# A minibinder for a MoaD/ThiS family protein

The target is a MoaD/ThiS family protein from a Nitrososphaeria archaeon.

Target sequence: MQTVLINGSRSDTSSVFIGESLIRIEVRFYAYLREITGKHSESIILKEGSTIIDALKLIIDKYGEHMRRYILDDEGQIRNNITIAINAQRIDRARIEGYPLNDGDVLVIIPPTAGGIND

Starting binder: PTLLEKRQEAAKKNPGLRRYFKGQDLDIDEVESPKELLLFLENFLENGPPDPTAEEIYRKFKEEYEREQQ

In silico complex, binder last:
């Protein structure tokens, strides 16, 4: 385990990690997820070797119960009507567990359409 | 016109697909790749009401796209 302290007097890990490989993932939001997040997309930073599940957990943790309930069922599994895609390729539910992410990947989450046509 | 453009035009003529893309807050013309358009068409067909015209748009598009890859 290697930690680099920029200021020497702080151990806050929110500043800078040097020597740890990171990847940047773009997450795209559609439909009600845009209302929850207020965004069309967001970049997130993960450790190299992170999976789709790791990205989803970070997003759920950031946006709270509304996000969690929209993506996960009562048992904590990804809802059957949620579509997950990496670089526009749909990932079957059976392959999501442990599916690795790479730097620059685009994660798309398509929830079921919740609203009426006019709104 | 490209394959993508051709299929975007076909999708815009289908009322069900227009409503679906509006519900996704996504302009059909802003879809930048054939793979992405296929992804949304698949999602519509899996989760939306039966729509034989949309099914035909998808089928033709997928066949043409796959043919262009090999």
């Amino acid at each position: 385990m290697q930690t680099v302290l920029i200021n020497g007097s702080r151990s806050d890990t929110s500043s800078v990690f040097i020597g740890e490989s990171l990847i940047r993932i773009e997450v795209r939001f559609y439909a009600y997820l845009r209302e929850i997040t207020g965004k069309h997309s967001e970049s997130i930073i993960l450790k190299e070797g992170s999976t789709i599940i790791d990205a989803l957990k970070l997003i759920i943790d950031k946006y709270g119960e509304h996000m969690r309930r929209y993506i996960l069922d009562d048992e904590g599994q990804i809802r059957n009507n949620i579509t997950i895609a990496i670089n526009a390729q749909r990932i079957d539910r059976a392959r999501i567990e442990g599916y690795p992410l790479n730097d620059g990947d685009v994660l798309v989450i398509i929830p079921p359409t919740a609203g009426g046509i006019n709104d | 016109p490209t394959l993508l453009e051709k299929r975007q035009e076909a999708a815009k003529k289908n009322p069900g697909l227009r409503r679906y893309f509006k519900g996704q807050d996504l302009d059909i013309d802003e879809v930048e790749s054939p793979k992405e358009l296929l992804l949304f068409l698949e999602n519509f067909l899996e989760n939306g009401p039966p729509d034989p015209t949309a099914e035909e748009i998808y089928r033709k598009f997928k066949e043409e796209y796959e043919r262009e890859q090999q």

All structures and binding effects here are inferred by computation rather than measured.

## Helix 3 and the end of helix 2

The first candidate carries Gln24→Thr + Glu46→Trp. In silico, its affinity falls far below that of the template, the best design so far and at this point the starting binder. The binder's Gln24, in helix 2, only grazes target Tyr30, Ala31, Ile110, Pro111 and Thr113, while its Glu46, in helix 3, forms a salt bridge with target Arg90. Tryptophan cannot supply that negative charge, a plausible cost, but the candidate has no reliable pose to inspect.

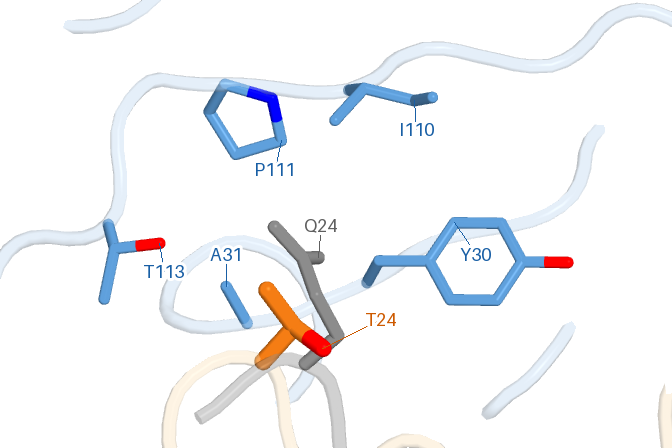
Gln24→Thr, laid onto the earlier pose near target Tyr30, Ala31, Ile110, Pro111 and Thr113, with the old side chain gray, the new one orange and target residues blue. Here and below, any dashes link polar atoms that lie close in one sampled model; the description keeps to bonds found in a majority of the models.

With Lys35→Gly + Phe40→Leu, predicted binding weakens sharply. In helix 3 of the template, Lys35 rests on target Ala88, and Phe40 on target Tyr30 and Ile110. Glycine removes a side chain and tends to loosen helices, while leucine offers less surface than an aromatic ring. Either could explain why no dependable pose emerges.

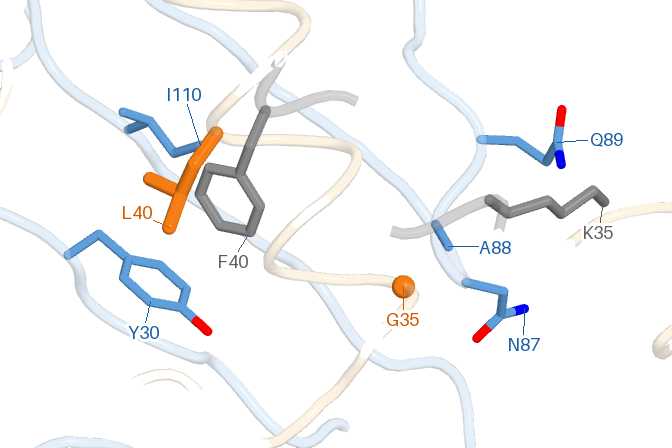
Phe40→Leu + Lys35→Gly, with target Tyr30, Asn87, Ala88, Gln89 and Ile110.

The Lys22→Ile + Asn43→Phe + Glu46→Ser candidate is predicted to associate less readily than the template. Binder Lys22, in helix 2, has no lasting target contact, but Asn43, in helix 3, hydrogen-bonds to target Thr83 and lies against Ile110. Phenylalanine cannot make that bond, and serine cannot replace Glu46's salt bridge. The new pose is uncertain, so these explanations remain inferences.

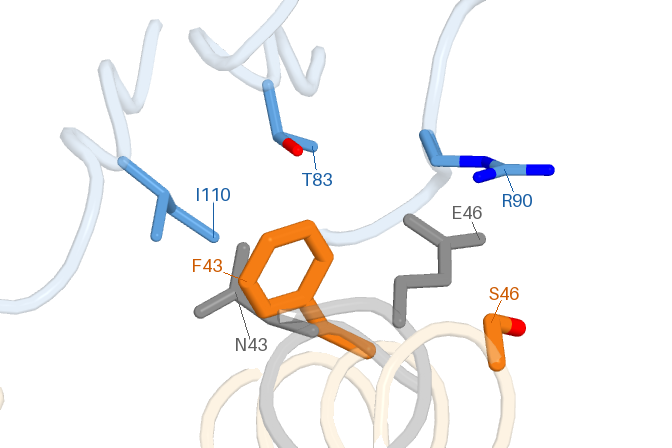
Asn43→Phe + Glu46→Ser, with target Thr83, Arg90 and Ile110.

## The loop and the face of helix 3

Calculations indicate that Lys22→Arg + Asp25→Ser + Leu26→Glu strongly disfavors complex formation. In the binder loop after helix 2, Asp25 brushes target Arg34 and Leu26 leans on target Tyr30. The new residues leave neither position hydrophobic, which may deprive the tyrosine ring of a partner. No trustworthy pose is available to check this.

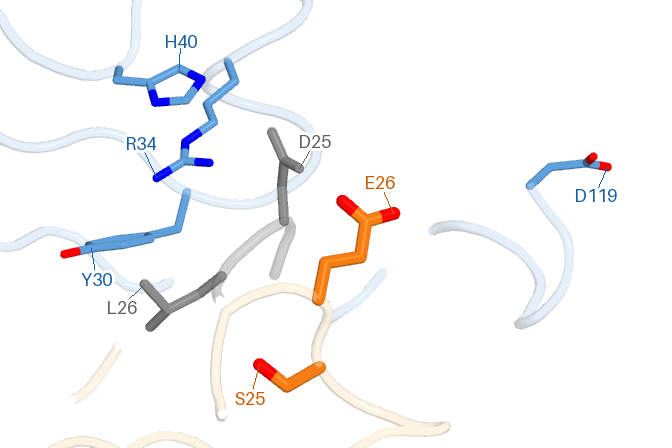
Asp25→Ser + Leu26→Glu, laid onto the earlier pose near target Tyr30, Arg34, His40 and Asp119.

With Glu36→Leu + Asn43→His, the binder is expected to hold the target more avidly, and this candidate becomes the template. In helix 3, Glu36 gives up a salt bridge to target Arg28 and a hydrogen bond to Tyr30, and its replacement only skims Tyr30, Ala88 and Val108. His43 keeps the bond to target Thr83, packs against Ile82, Thr83 and Ile110, and bonds to the Pro111 backbone. Binder Glu42 also pairs with target Arg90, and binder Asn47 meets target Asn81. Histidine's polar ring seems well suited to both packing and bonding here, though neither substitution is tested alone.

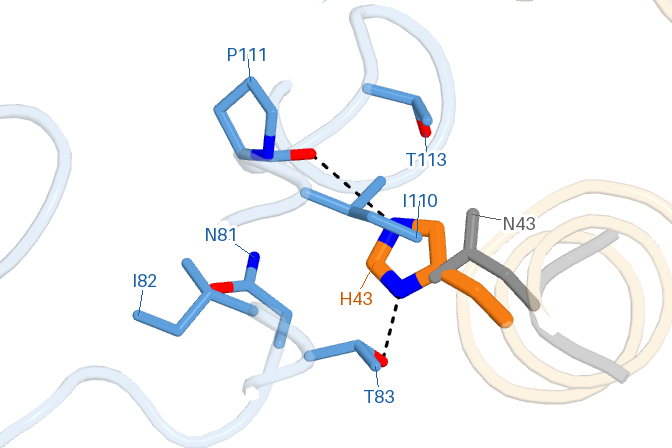
Asn43→His, with target Asn81, Ile82, Thr83, Ile110, Pro111 and Thr113.

If Gln24→Glu + Phe40→Val + Glu46→His is introduced, the computed verdict is severe impairment. The substitutions put a charge where binder Gln24 grazes target Thr113, shrink the side chain facing target Tyr30 and Ile110, and remove an acidic partner of target Arg90. The complex cannot be modelled with confidence, and the causes cannot be separated.

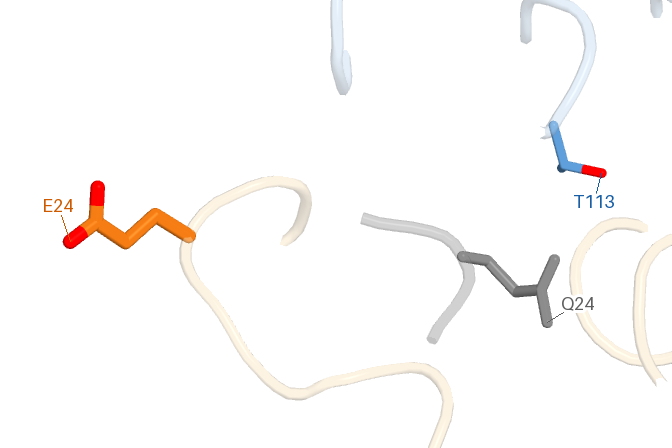
Gln24→Glu, laid onto the earlier pose beside target Thr113.

In silico, the affinity of Phe40→Val + Tyr65→Gln drops steeply relative to the template, again without a reliable pose. Binder Tyr65, in helix 4, makes no steady target contact, so suspicion falls on position 40. Valine is short and a poor helix former, and probably leaves target Tyr30 and Ile110 underpacked. An effect of position 65 on the fold remains possible.

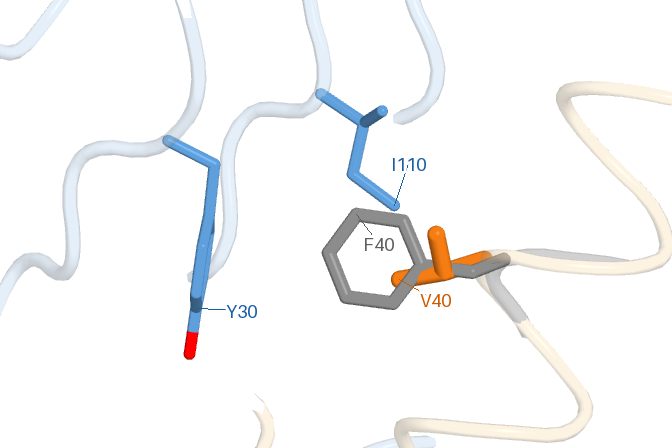
Phe40→Val, with target Tyr30 and Ile110.

With Arg7→Tyr + Ile28→Pro + Lys35→Glu, predicted binding improves, and all three substitutions enter the template. Binder positions 7, in helix 1, and 28, in the loop, have no steady target contact before or after, and Glu35 touches target Ala88 more lightly than lysine does.

The pose shifts, however. Binder Gln24 now forms a backbone-to-backbone hydrogen bond with target Ala31 and also bonds to the Pro111 backbone, while the backbone of binder Asp25 bonds to target Arg34. Binder Glu30 and Glu42 lose their salt bridges to target Arg34 and Arg90, respectively, and His43 leaves target Ile82. Proline may stiffen the loop in a useful shape, but its contribution is not isolated.

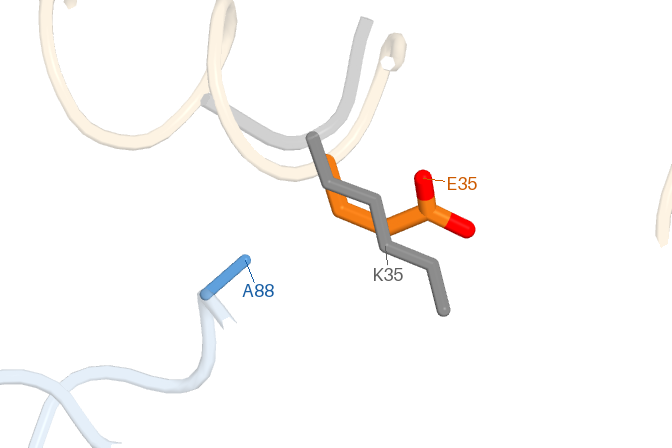
Lys35→Glu, beside target Ala88.

## Position 25 and other sites along the interface

The Gly16→Ala + Asp25→Leu candidate is modelled to associate less readily than the template. Binder position 16, in helix 2, stays out of steady contact. Leu25 keeps the backbone bond to target Arg34 and settles on Ala31, but loses aspartate's packing and salt bridge with Arg34. Binder Leu36 also leaves target Ala88. In this setting, the new hydrophobic contact apparently does not repay the losses.

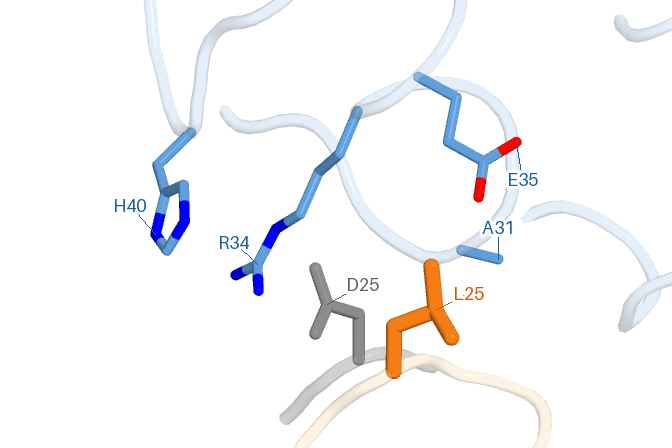
Asp25→Leu, with target Ala31, Arg34, Glu35 and His40.

Calculations indicate that Asp25→Leu + Lys60→Arg heavily disfavors the complex. Binder position 60, in helix 4, has no steady contact either way. This time Leu25 lies on target Tyr32 and abandons Arg34. Binder Gln24 trades its backbone bond with target Ala31 for simple packing, Leu36 leaves target Ala88, and Leu39 leaves target Thr83. A new backbone bond from binder Gly23 to target Ala114 and the restored bridge from binder Glu30 to target Arg34 seem insufficient compensation.

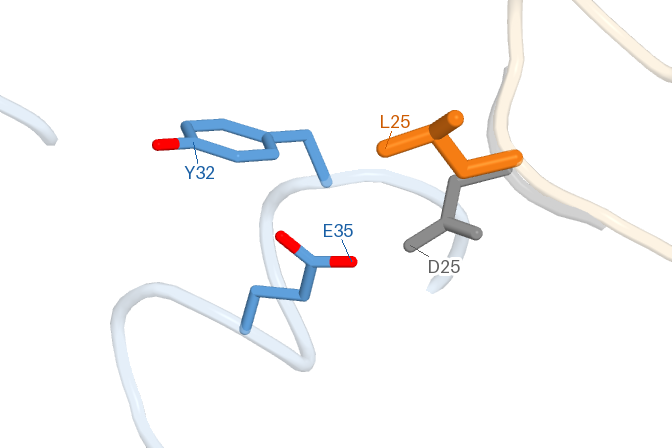
Asp25→Leu, with the old binder laid onto the new pose near target Tyr32 and Glu35.

With Glu32→Lys + Glu35→Gln + Leu39→Ile, the binder is expected to bind much as before, and the template is kept. Binder loop position 32 loses its salt bridge to target Arg28, while position 35 still just reaches Ala88. In helix 3, Leu39 covers target Thr83, Ala85, Arg90 and Ile110, whereas Ile39 moves toward Ala88 and Gln89, retaining Arg90. Binder Leu36 swaps target Ala88 for Val108, and Glu42 regains target Arg90. Gains and losses appear to cancel.

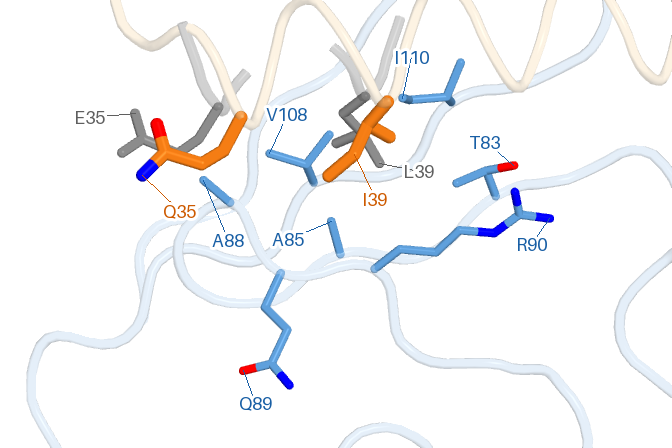
Leu39→Ile + Glu35→Gln, with target Thr83, Ala85, Ala88, Gln89, Arg90, Val108 and Ile110.

If Asp25→Leu + Leu26→Glu is introduced, the computed verdict is improvement, and the pair joins the template. Leu25 gives up aspartate's contacts with target Arg34 and takes over the packing on Tyr30, while Glu26 hydrogen-bonds to target His40. Binder Glu30 regains target Arg34, although Leu36 slips off target Ala88. Each substitution fares poorly in its earlier combinations, which suggests that they work as a pair: one keeps Tyr30 covered while the other reaches a polar partner.

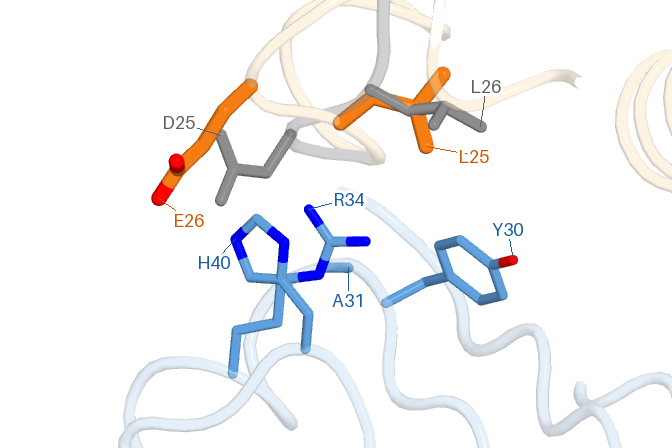
Asp25→Leu + Leu26→Glu, with target Tyr30, Ala31, Arg34 and His40.

## Helix 2 and the surface around target Tyr30

In silico, the affinity of Gln24→Asn + Glu32→Ala declines greatly. Binder Glu32 has only a faint contact with target Arg28 to lose. Gln24, by contrast, bonds to the backbones of target Ala31 and Pro111 and rests on Thr113, whereas Asn24 merely brushes Ala31 and Arg34. Binder Leu25, Glu26 and Leu39 also release target Tyr30, His40 and Thr83, respectively, although His43 gains a bond to Thr83. Asparagine keeps the amide but is one carbon shorter, perhaps too short to anchor this region.

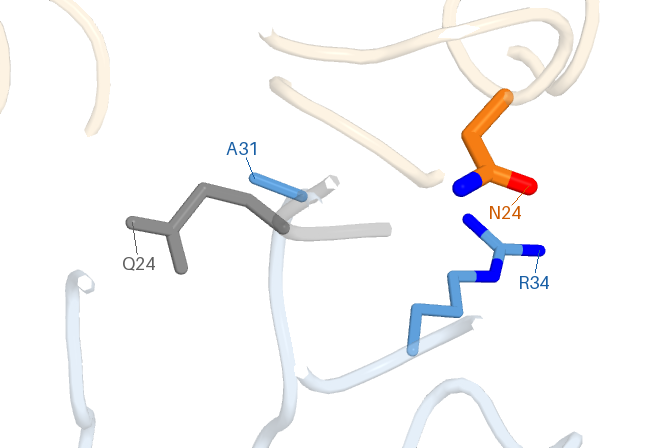
Gln24→Asn, with the old binder laid onto the new pose near target Ala31 and Arg34.

With Leu17→Phe + Lys60→Arg, predicted binding weakens. Neither binder position contacts the target steadily, yet the pose shifts. Binder Phe21 reaches target Ile110, and Lys22 meets target Ala31 and pairs with target Glu35, while Gln24 loses its hold on target Ala31, Pro111 and Thr113. The larger residue at 17 might reposition helix 2, but direct contacts do not explain the move.

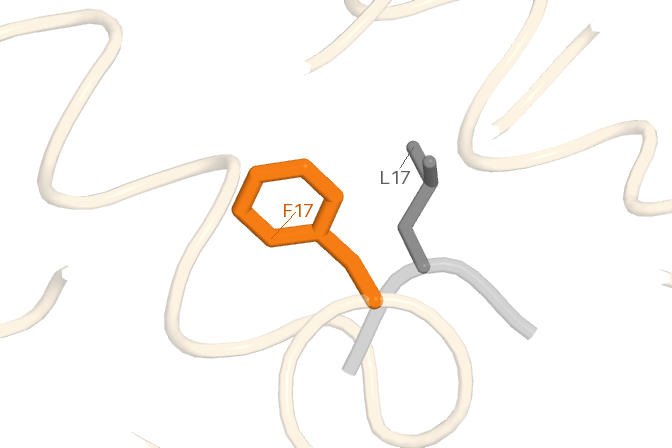
Leu17→Phe, with no target residue close enough to be drawn.

The Leu25→Ile + Glu35→Arg candidate is predicted to associate far less readily than the template. Ile25 still lies on target Tyr30, and binder Arg35 makes fuller contact with target Ala88. However, binder Glu26 loses target His40, and His43 loses its bond to the target Ile110 backbone. Isoleucine's branching near the backbone may distort the loop, or the charge reversal may be unwelcome near the target's arginines.

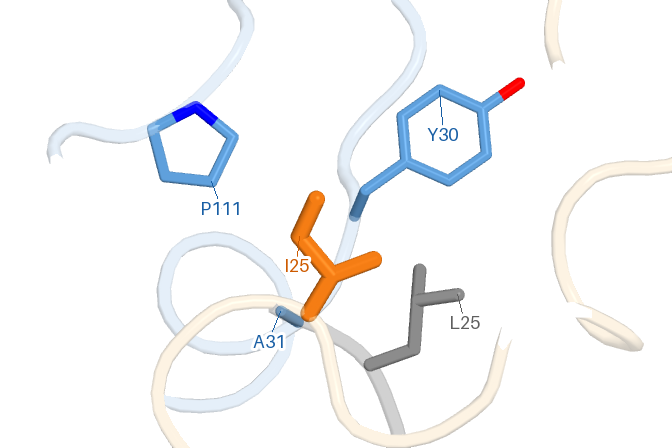
Leu25→Ile, with the old binder laid onto the new pose near target Tyr30, Ala31 and Pro111.

Calculations indicate that Glu32→Asp + Phe40→Trp strongly disfavors complex formation. Binder Asp32 loses the slight contact with target Arg28. Trp40 still meets target Tyr30 and Ile110, but nearby binder His43 exchanges its bond to the Ile110 backbone for one to target Thr83. These modest changes hardly explain so large a decline. Taken with the leucine and valine candidates, it suggests a site sized for phenylalanine.

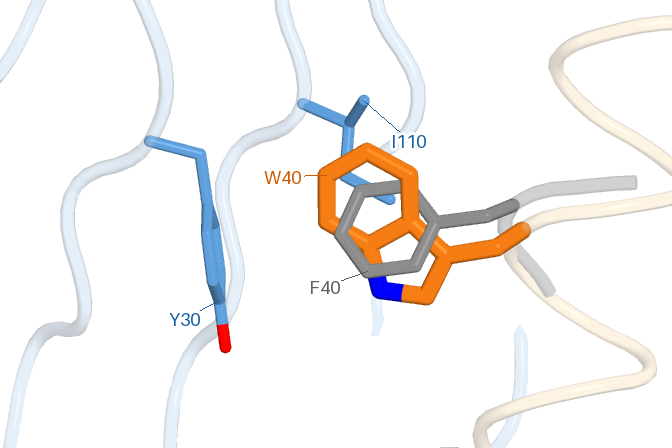
Phe40→Trp, with target Tyr30 and Ile110.

With Gly23→Ala + Glu26→Leu, the binder is expected to hold the target less avidly. At the end of helix 2, Gly23 skims target Ala31 and Thr113, and alanine presses more firmly on Thr113. Leu26 forfeits the bond to target His40 and takes Leu25's place on Tyr30, while binder His43 loses the target Ile110 backbone. A second leucine seems to compete with the first instead of adding to it.

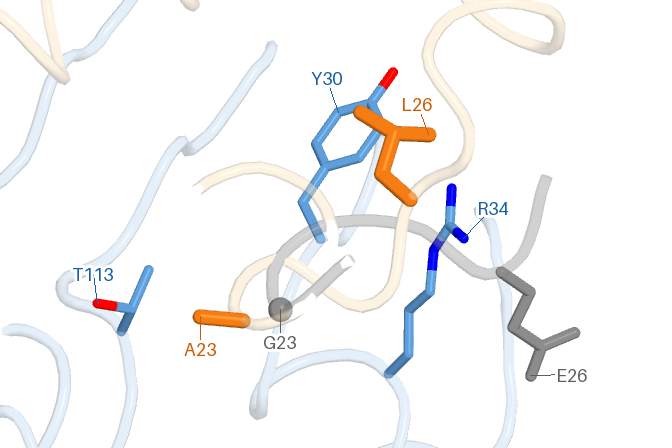
Glu26→Leu + Gly23→Ala, with the old binder laid onto the new pose near target Tyr30, Arg34 and Thr113.

## The interface as a whole

The best design carries Arg7→Tyr + Asp25→Leu + Leu26→Glu + Ile28→Pro + Lys35→Glu + Glu36→Leu + Asn43→His. It is predicted to bind far better than the starting binder, with a confidently modelled interface.

Final binder: PTLLEKYQEAAKKNPGLRRYFKGQLEDPDEVESPELLLLFLEHFLENGPPDPTAEEIYRKFKEEYEREQQ

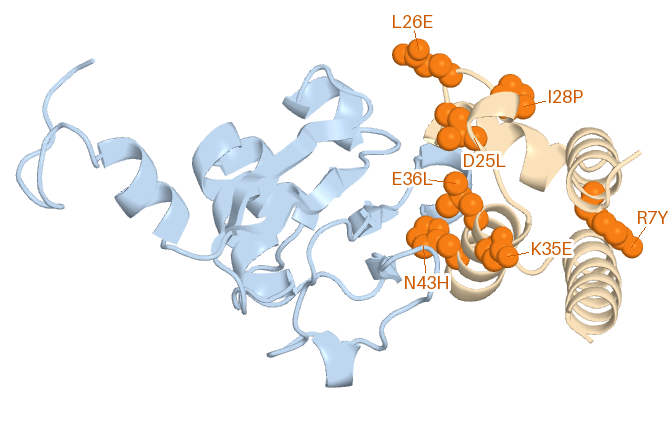
The whole final complex, with the target pale blue, the binder pale orange and side chains that differ from the start as orange spheres.

The predictions favor a hydrophobic core on binder helix 3, with Phe40 against target Tyr30 and Ile110, and Leu39 across target Thr83, Ala85, Ala88, Arg90 and Ile110. Isoleucine at 39 appears tolerable. Beside this core, they favor a polar ring at binder position 43, where histidine packs on target Thr83 and Ile110 and bonds to the Asn81 and Ile110 backbones. Binder Asn47 adds packing on target Asn81.

On the other side, they favor Gln24 for its hold on target Ala31, Pro111 and Thr113, followed by Leu25 on target Tyr30 and Glu26 reaching target His40. Acidic side chains at binder positions 30 and 46 complement target Arg34 and Arg90.

The models argue against resizing Phe40, shortening Gln24, removing the charge of Glu46, or leaving positions 25 and 26 both polar or both hydrophobic. Since every candidate combines substitutions, these preferences are inferred from patterns across candidates.